Substitutions in a minibinder against an Hfx-Cass5 domain protein

The target was the Integron Cassette Protein Hfx-Cass5 domain-containing protein from Bacteroidota.

Target sequence: MIDDQILELGIDDKKRLYIKPVTERFVLIYRTATEVHWDDKGLFLYSPEPRGWTYFDWYRHIIEVVKNECDCKLILSEQTVWTNIANDLRKEIENC

Starting binder sequence: NSIFDEIMRLLYEEFGPDERVERDLRRDMESLSEDDRERLLDKVRRELADLDLEEYSPEEKRELQREFYRMFIKGFLRRDLGLQ

The predicted pose of the binder on its target:
């Protein structure tokens, strides 16, 4: 199991939660059929716009898919940039 | 002739040589039964069949090989065979 840090965690203009890793790339994650996607131009993981799940549910899902399917633990740090994330959601994620 | 040699041949043909991948595969396969080795080979063959790497540089292929290894070898061992 390898570790990688989260450079940025945010919600984009399309209302998708995204996570930018510092080092690792996830070009093949589409093969998991988990609705966790990779943008190879922007170098970020993202989820679909939530319909039944909360943003926190999608955060946990991305973390678990990357851990279980990609053998990688994504780690928050004090250097993580938070973009368009409400304070309550940030606290949920940090306490996860 | 061995299943290890066949998996290495497939990875080498698709991605090019990588000593770290060879070392890691040898270690990860050490405790597998012959049946589990055959299951791993089948997994690797299926996942390689759908790859299209014609536009990738040698460096991009090495990075993708590491990703492939983590997902389809380490992940398979952990999820399908119950190994860490």
């Amino acid at each position: 199991m390898i570790d990688d840090q989260i450079l940025e965690l945010g919600i984009d203009d399309k209302k998708r939660l995204y996570i930018k890793p510092v080092t690792e790339r996830f070009v093949l994650i589409y093969r998991t059929a988990t609705e966790v996607h990779w943008d190879d131009k922007g170098l970020f993981l993202y989820s679909p716009e939530p319909r039944g799940w909360t943003y926190f549910d999608w955060y946990r899902h991305i973390i678990e898919v990357v851990k279980n399917e990609c053998d990688c633990k994504l780690i928050l740090s004090e250097q993580t940039v938070w973009t368009n994330i409400a304070n309550d959601l940030r606290k949920e994620i940090e306490n996860c | 002739n061995s299943i290890f040699d066949e998996i290495m041949r497939l990875l080498y043909e698709e991605f090019g040589p990588d000593e770290r991948v060879e070392r890691d595969l040898r270690r990860d396969m050490e405790s597998l039964s012959e049946d589990d080795r055959e299951r791993l080979l089948d997994k690797v063959r299926r996942e390689l069949a759908d790859l299209d790497l014609e536009e990738y540089s040698p460096e991009e292929k090495r990075e993708l090989q590491r990703e492939f290894y983590r997902m389809f070898i380490k992940g398979f061992l952990r999820r399908d065979l119950g190994l860490q």

All structures and outcomes described here came from computational predictions of the complex and its interface, and none was measured.

1. The binder bearing L51E and R78S was predicted to underperform the starting design, which remained the incumbent. In a binder loop, Glu51 gained a salt bridge to target Arg31, but neighbouring Asp50 lost its backbone hydrogen bond to that residue. On helix 4, Ser78 gave up the arginine's salt bridge to target Asp71 and its hydrogen bonds to the Lys67 and Asn68 backbone. These losses may have outweighed the new ion pair.

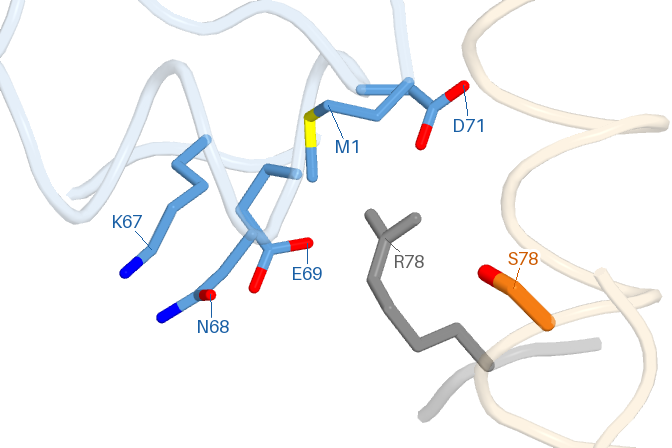
R78S near target Lys67, Asn68 and Asp71, with the old side chain in gray, the new one in orange and target residues in blue. Only one of the repeated predictions is pictured each time, with dashes for its possible hydrogen bonds; the description keeps to bonds found in a majority of the models.

2. Once E63R and L64I were in the sequence, predicted affinity was higher, and this variant became the incumbent. Both sit on helix 4. Arg63 grazed target Arg25, where the glutamate had found no stable partner, while Ile64 lay against target Val27 and Leu28 as the leucine had. The branched isoleucine may have fitted that hydrophobic patch better, but the contacts hardly explain the gain, and neither substitution was tested alone.

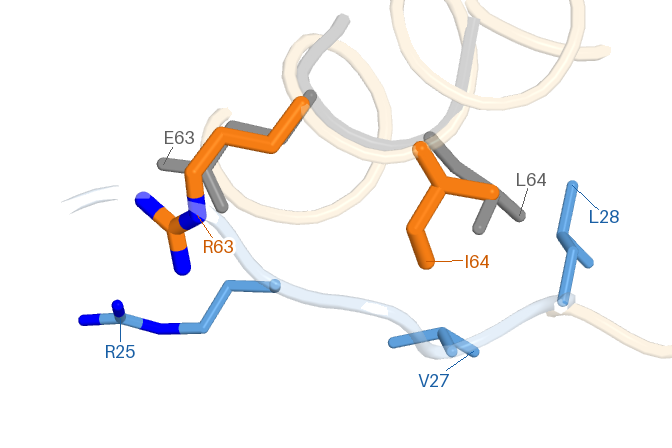
L64I and E63R with target Arg25, Val27 and Leu28.

3. Introduced into the incumbent, M71H and F72R produced a large loss in predicted binding. On helix 4, Met71 had rested against target Leu28 and Cys70; His71 kept Cys70, met Phe26 and hydrogen-bonded to Glu24. Arg72 traded the phenylalanine's packing against target Arg31 for a hydrogen bond to the Leu28 backbone. The binder shifted, and its Glu47 lost a backbone hydrogen bond to target Arg31. The new polar contacts apparently compensated poorly for the original packing.

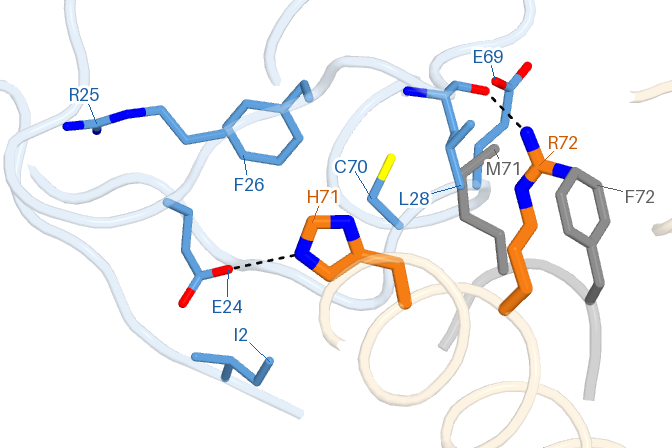
M71H and F72R with target Glu24, Phe26, Leu28 and Cys70.

4. The binder bearing R79K was predicted to perform like the incumbent, which was retained. Near the end of helix 4, lysine preserved the salt bridge to target Glu69 but dropped the arginine's hydrogen bond to the Asn68 backbone, suggesting that this bond contributed little.

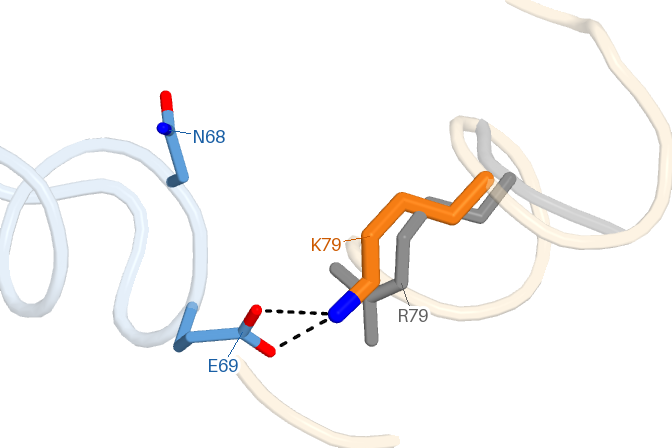
R79K beside target Asn68 and Glu69.

5. With L51Y and R78K in the sequence, computed affinity was lower. The loop's Leu51 had only brushed target Leu28 and Arg31, whereas Tyr51 leaned on the first and hydrogen-bonded to the second. Lys78 kept the salt bridge to target Asp71 but lost the hydrogen bond to the Asn68 backbone. Either the bulkier ring or the missing guanidinium could have been responsible.

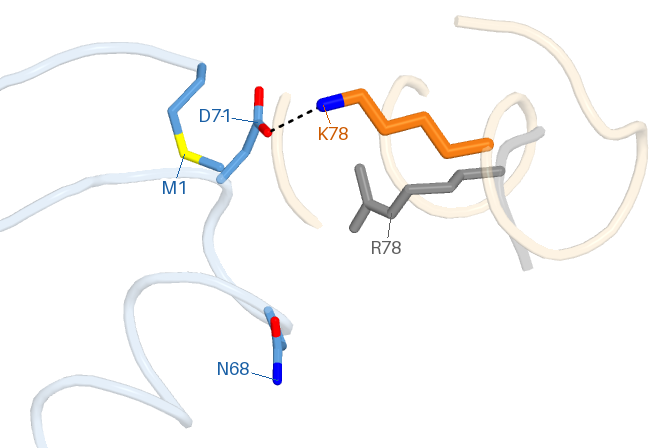
R78K with target Met1, Asn68 and Asp71.

6. Introduced together, M71N and R78Q caused a steep fall in predicted binding. They removed the methionine that touched target Leu28 and Cys70 and the positive charge paired with target Asp71. The variant could not be placed reliably on the target, so what the two amides did is unknown.

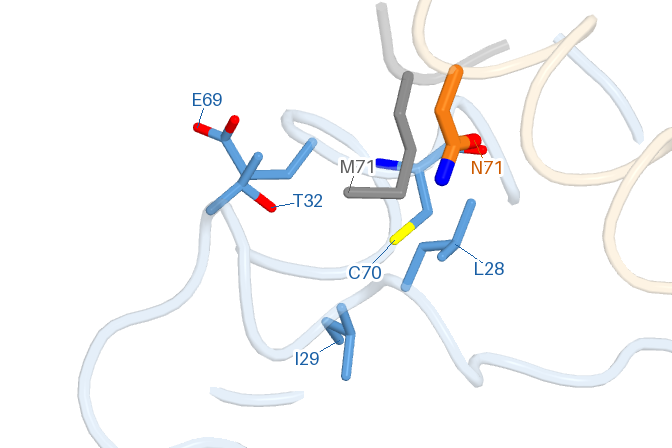
M71N near target Leu28, Glu69 and Cys70.

7. The binder bearing E67R was predicted to fall far short of the incumbent. Glu67, on helix 4, had lain along target Phe26, Val27 and Leu28 and hydrogen-bonded to the backbone of the latter two. A carboxylate can accept hydrogen bonds from backbone amides, whereas arginine's side chain is a donor, longer and oppositely charged. That mismatch may explain why no dependable binding mode emerged.

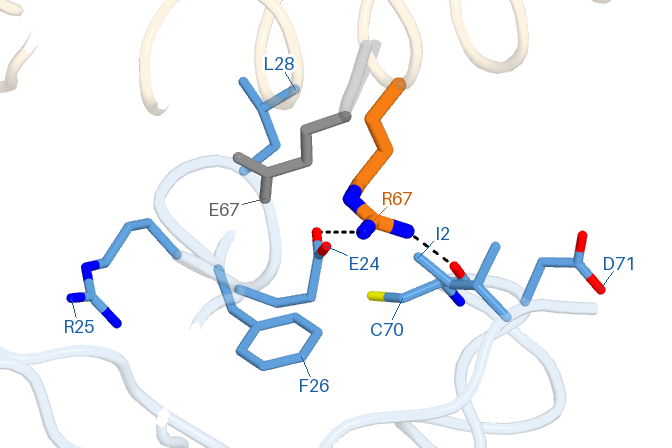
E67R amid target Glu24, Phe26, Leu28 and Cys70.

8. Once R79N was in the sequence, predicted affinity was essentially unchanged, and the incumbent stayed. Asn79 only skimmed target Asn68, losing both the backbone hydrogen bond there and the salt bridge to Glu69. Together with the lysine variant, this suggested that even the charge at position 79 was dispensable.

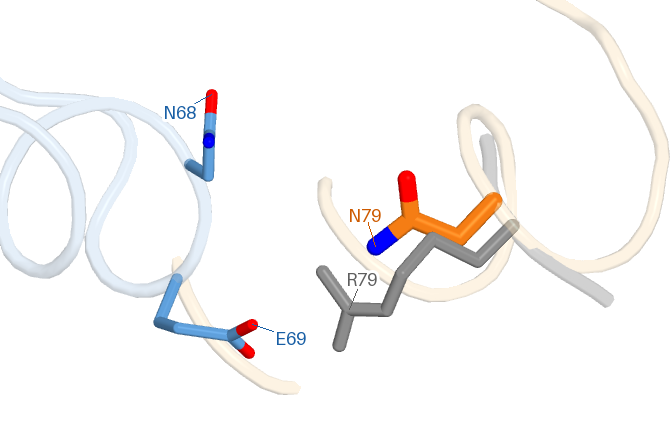
R79N beside target Asn68 and Glu69.

9. Placed in the incumbent, L51I and F72R produced a large loss in modelled binding. Leu51 had made only marginal contact, while Phe72 had rested against target Arg31. The variant's placement was uncertain. An arginine facing another arginine could be repulsive, and both variants containing F72R fared badly, but each carried a second substitution.

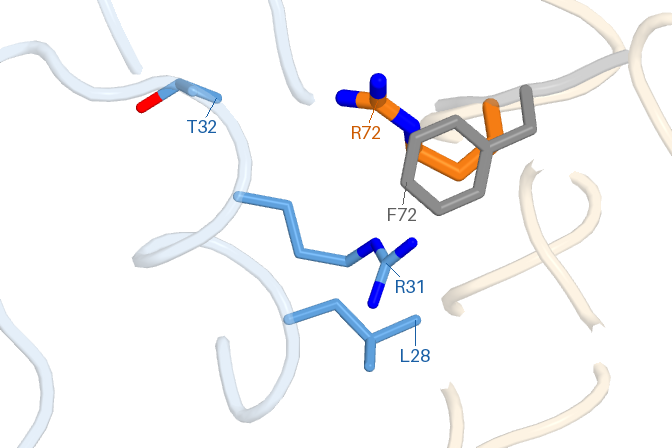
F72R with target Leu28, Arg31 and Thr32.

10. The binder bearing E67D was predicted to outperform the incumbent and replaced it, carrying E63R and L64I forward. Shorter by one methylene, Asp67 gave up the hydrogen bonds to the target's Val27 and Leu28 backbone and met Cys70 instead. The binder shifted, bringing its loop residues Leu51 onto target Leu28 and Tyr56 onto target Arg25 and Val27. Binder Arg70 lost its contacts with target Ile2 and Glu24, and binder Met71 left target Cys70. The gain probably came from this reseating more than from the aspartate's own contact.

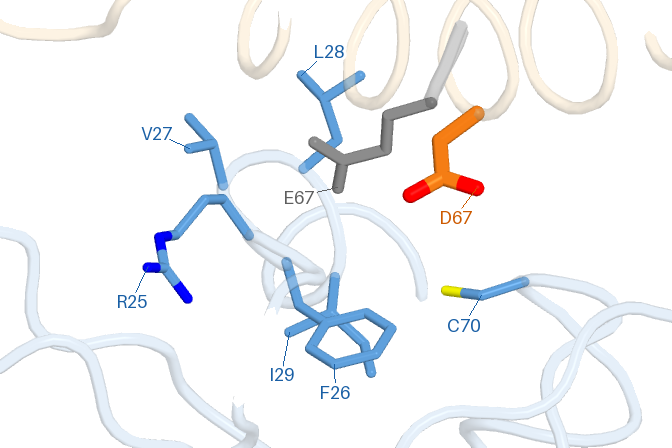
E67D with target Phe26, Val27, Leu28 and Cys70.

11. Once L53V and E60A were in the new incumbent, predicted affinity was far lower. Leu53, in the loop, had scarcely reached target Val27, but Glu60, on helix 4, had lain against target Arg25 and formed a salt bridge with it. No reliable arrangement was found for the variant. The missing carboxylate is the likelier cause, although this pair did not isolate it.

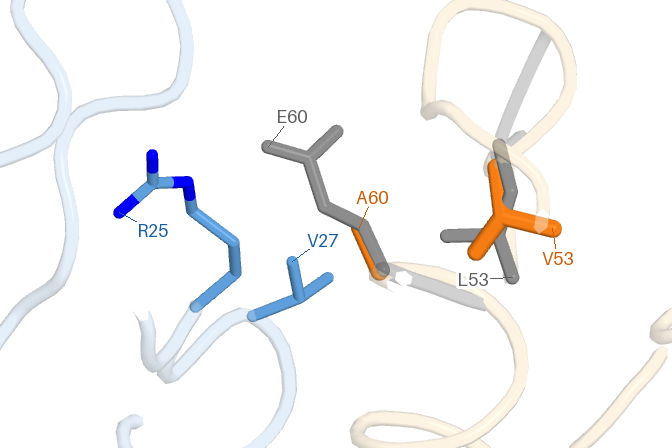
E60A and L53V with target Arg25 and Val27, the variant superposed on the earlier design's pose.

12. Introduced into the incumbent, E60R and M71L sharply reduced predicted binding. The first put a positive charge where the binder had paired with target Arg25, and the second put a branched side chain where methionine now touched target Glu69. Charge repulsion is plausible, but the complex was too uncertain to show it, and the leucine may also have contributed.

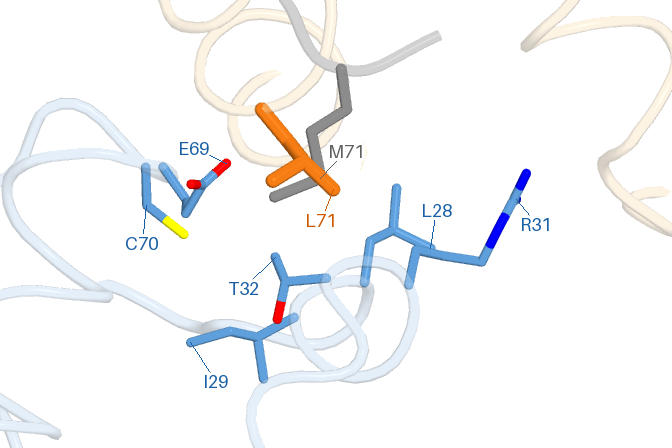
M71L near target Leu28, Thr32, Glu69 and Cys70.

13. The binder bearing M71Y was predicted to underperform the incumbent by a wide margin. Where methionine had touched target Glu69, tyrosine contacted both Glu69 and Cys70 and hydrogen-bonded to their backbone. Elsewhere, however, binder Glu47 lost its backbone hydrogen bond to target Arg31, binder Leu51 left target Leu28, and binder Asp67 came close to the like charge of target Glu24. Accommodating the ring seems to have disturbed the wider interface.

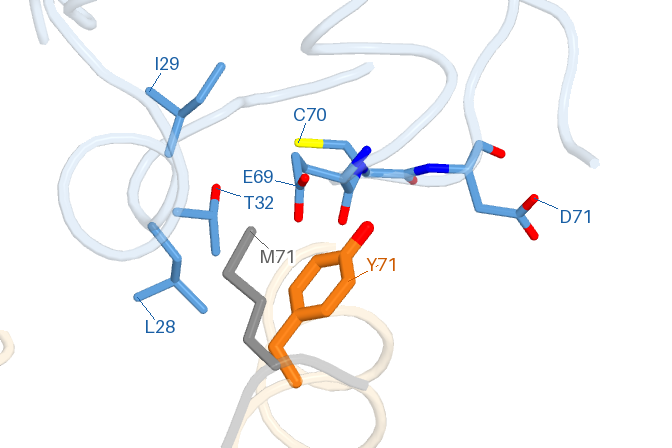
M71Y with target Leu28, Glu69 and Cys70.

14. With Y56Q in the sequence, computed affinity was much lower. From the loop, Tyr56 had nestled among target Arg25, Val27, Asp40 and Leu43 and hydrogen-bonded to Trp38 and Asp40. Glutamine made no lasting contact. The binder moved, and its Glu60 lost the salt bridge to target Arg25. The tyrosine's broad ring and polar tip thus appeared to anchor this binding mode.

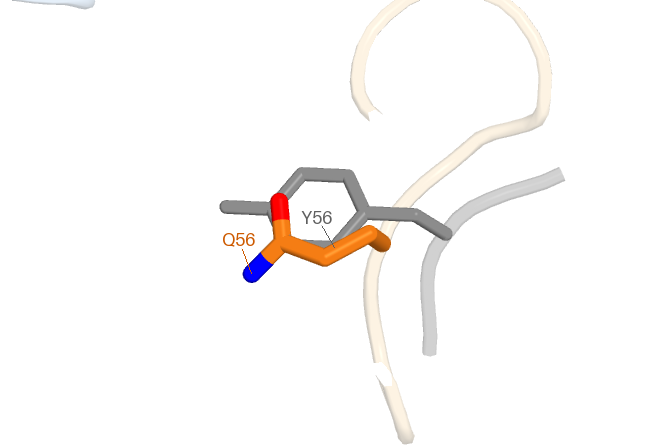
Y56Q, with the old binder superposed on the new pose and no target residue near enough to be drawn.

15. Introduced alone into the incumbent, M71N produced a large loss in predicted binding. Asn71 exchanged the methionine's packing against target Glu69 for a hydrogen bond to its backbone and a contact with Thr32. Binder Arg63 and Asp67 lost their packing against target Thr23 and Cys70, respectively. Since both a smaller and a larger replacement fared badly, methionine's flexible, nonpolar chain may be what suited this site.

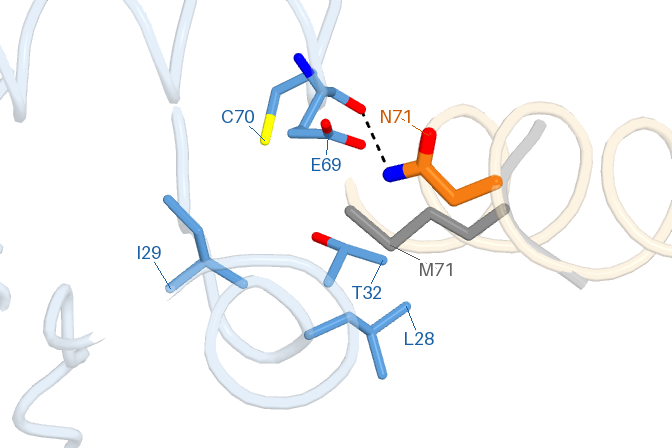
M71N with target Thr32, Glu69 and Cys70.

16. The binder bearing R66Y was predicted to do far worse than the incumbent. Arg66, on helix 4, had leaned against target Ile2, and the tyrosine variant had no trustworthy placement. That modest contact does not readily explain so large an effect.

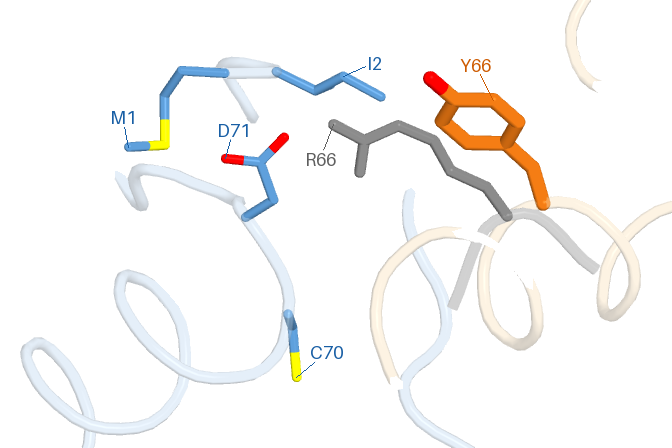
R66Y near target Met1, Ile2, Cys70 and Asp71.

17. Once E60K was in the sequence, expected affinity was far lower. Lys60 abandoned target Arg25 and formed a salt bridge with Asp40 instead. The binder shifted, taking its Tyr56 off target Arg25 and Val27 and its Leu51 off target Leu28. In line with the alanine and arginine variants, this suggested that an acid at position 60 helped hold the loop in register.

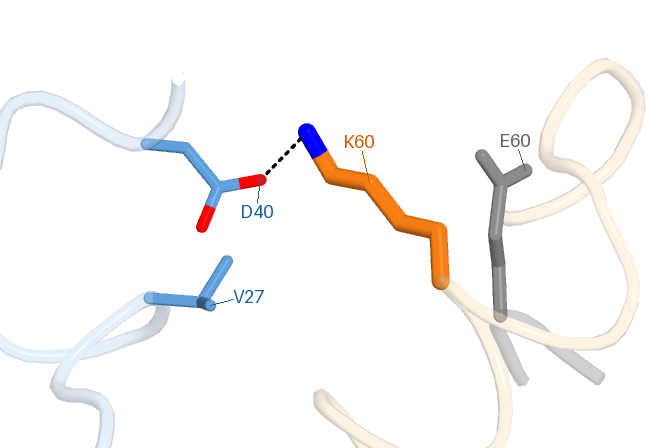
E60K with target Val27 and Asp40, the old binder superposed on the new pose.

18. Introduced into the incumbent, F68L greatly weakened predicted binding. Phe68, on helix 4, had pressed against target Leu28, and with leucine the binder could not be positioned with confidence. Hydrophobicity alone was apparently insufficient, and the ring's size or shape probably mattered, either against the target or in supporting the binder's fold.

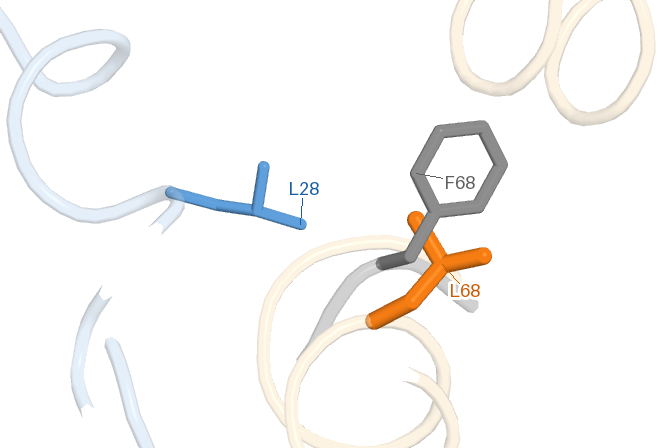
F68L beside target Leu28.

The best design overall was variant 10, carrying E63R, L64I and E67D. It was predicted to bind far better than the starting design, and its interface was modelled with confidence.

Final binder sequence: NSIFDEIMRLLYEEFGPDERVERDLRRDMESLSEDDRERLLDKVRRELADLDLEEYSPEEKRRIQRDFYRMFIKGFLRRDLGLQ

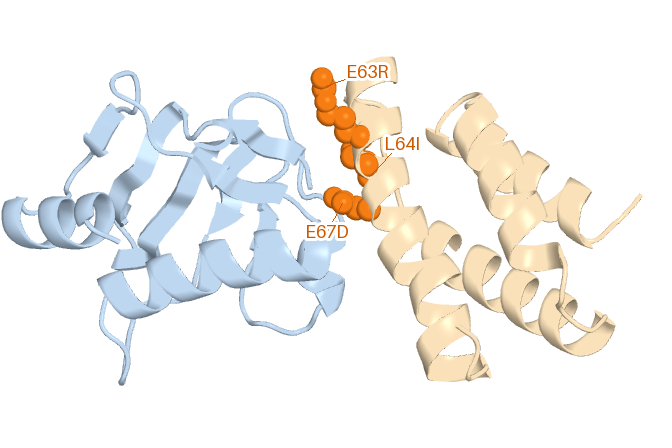
The whole final complex, with the target in pale blue, the binder in pale orange and side chains that differ from the start as orange spheres.

The predictions favor a binder that covers the target's Val27 and Leu28 patch with nonpolar side chains, here Leu51, Ile64, Phe68 and Phe72, with the clearest evidence for an aromatic ring at 68. They also favor tyrosine at 56, reaching target Trp38 and Asp40, and glutamate at 60, paired with target Arg25. Along helix 4, they prefer the short acid aspartate at 67, methionine at 71 and arginine over tyrosine at 66. Binder Glu47 and Arg63 supplied salt bridges to target Arg31 and Glu24, and binder Arg70 hydrogen-bonded to the target's Cys70 backbone, although their separate contributions were not tested. Position 79 tolerated both replacements tried.

The predictions argue against a positive charge at binder position 60 or 67, and less certainly at 72, against removing the ring at 56 or 68, and against bulky or polar replacements at 71. On this target, a new hydrogen bond or salt bridge was generally not favored when it came at the expense of the surrounding packing.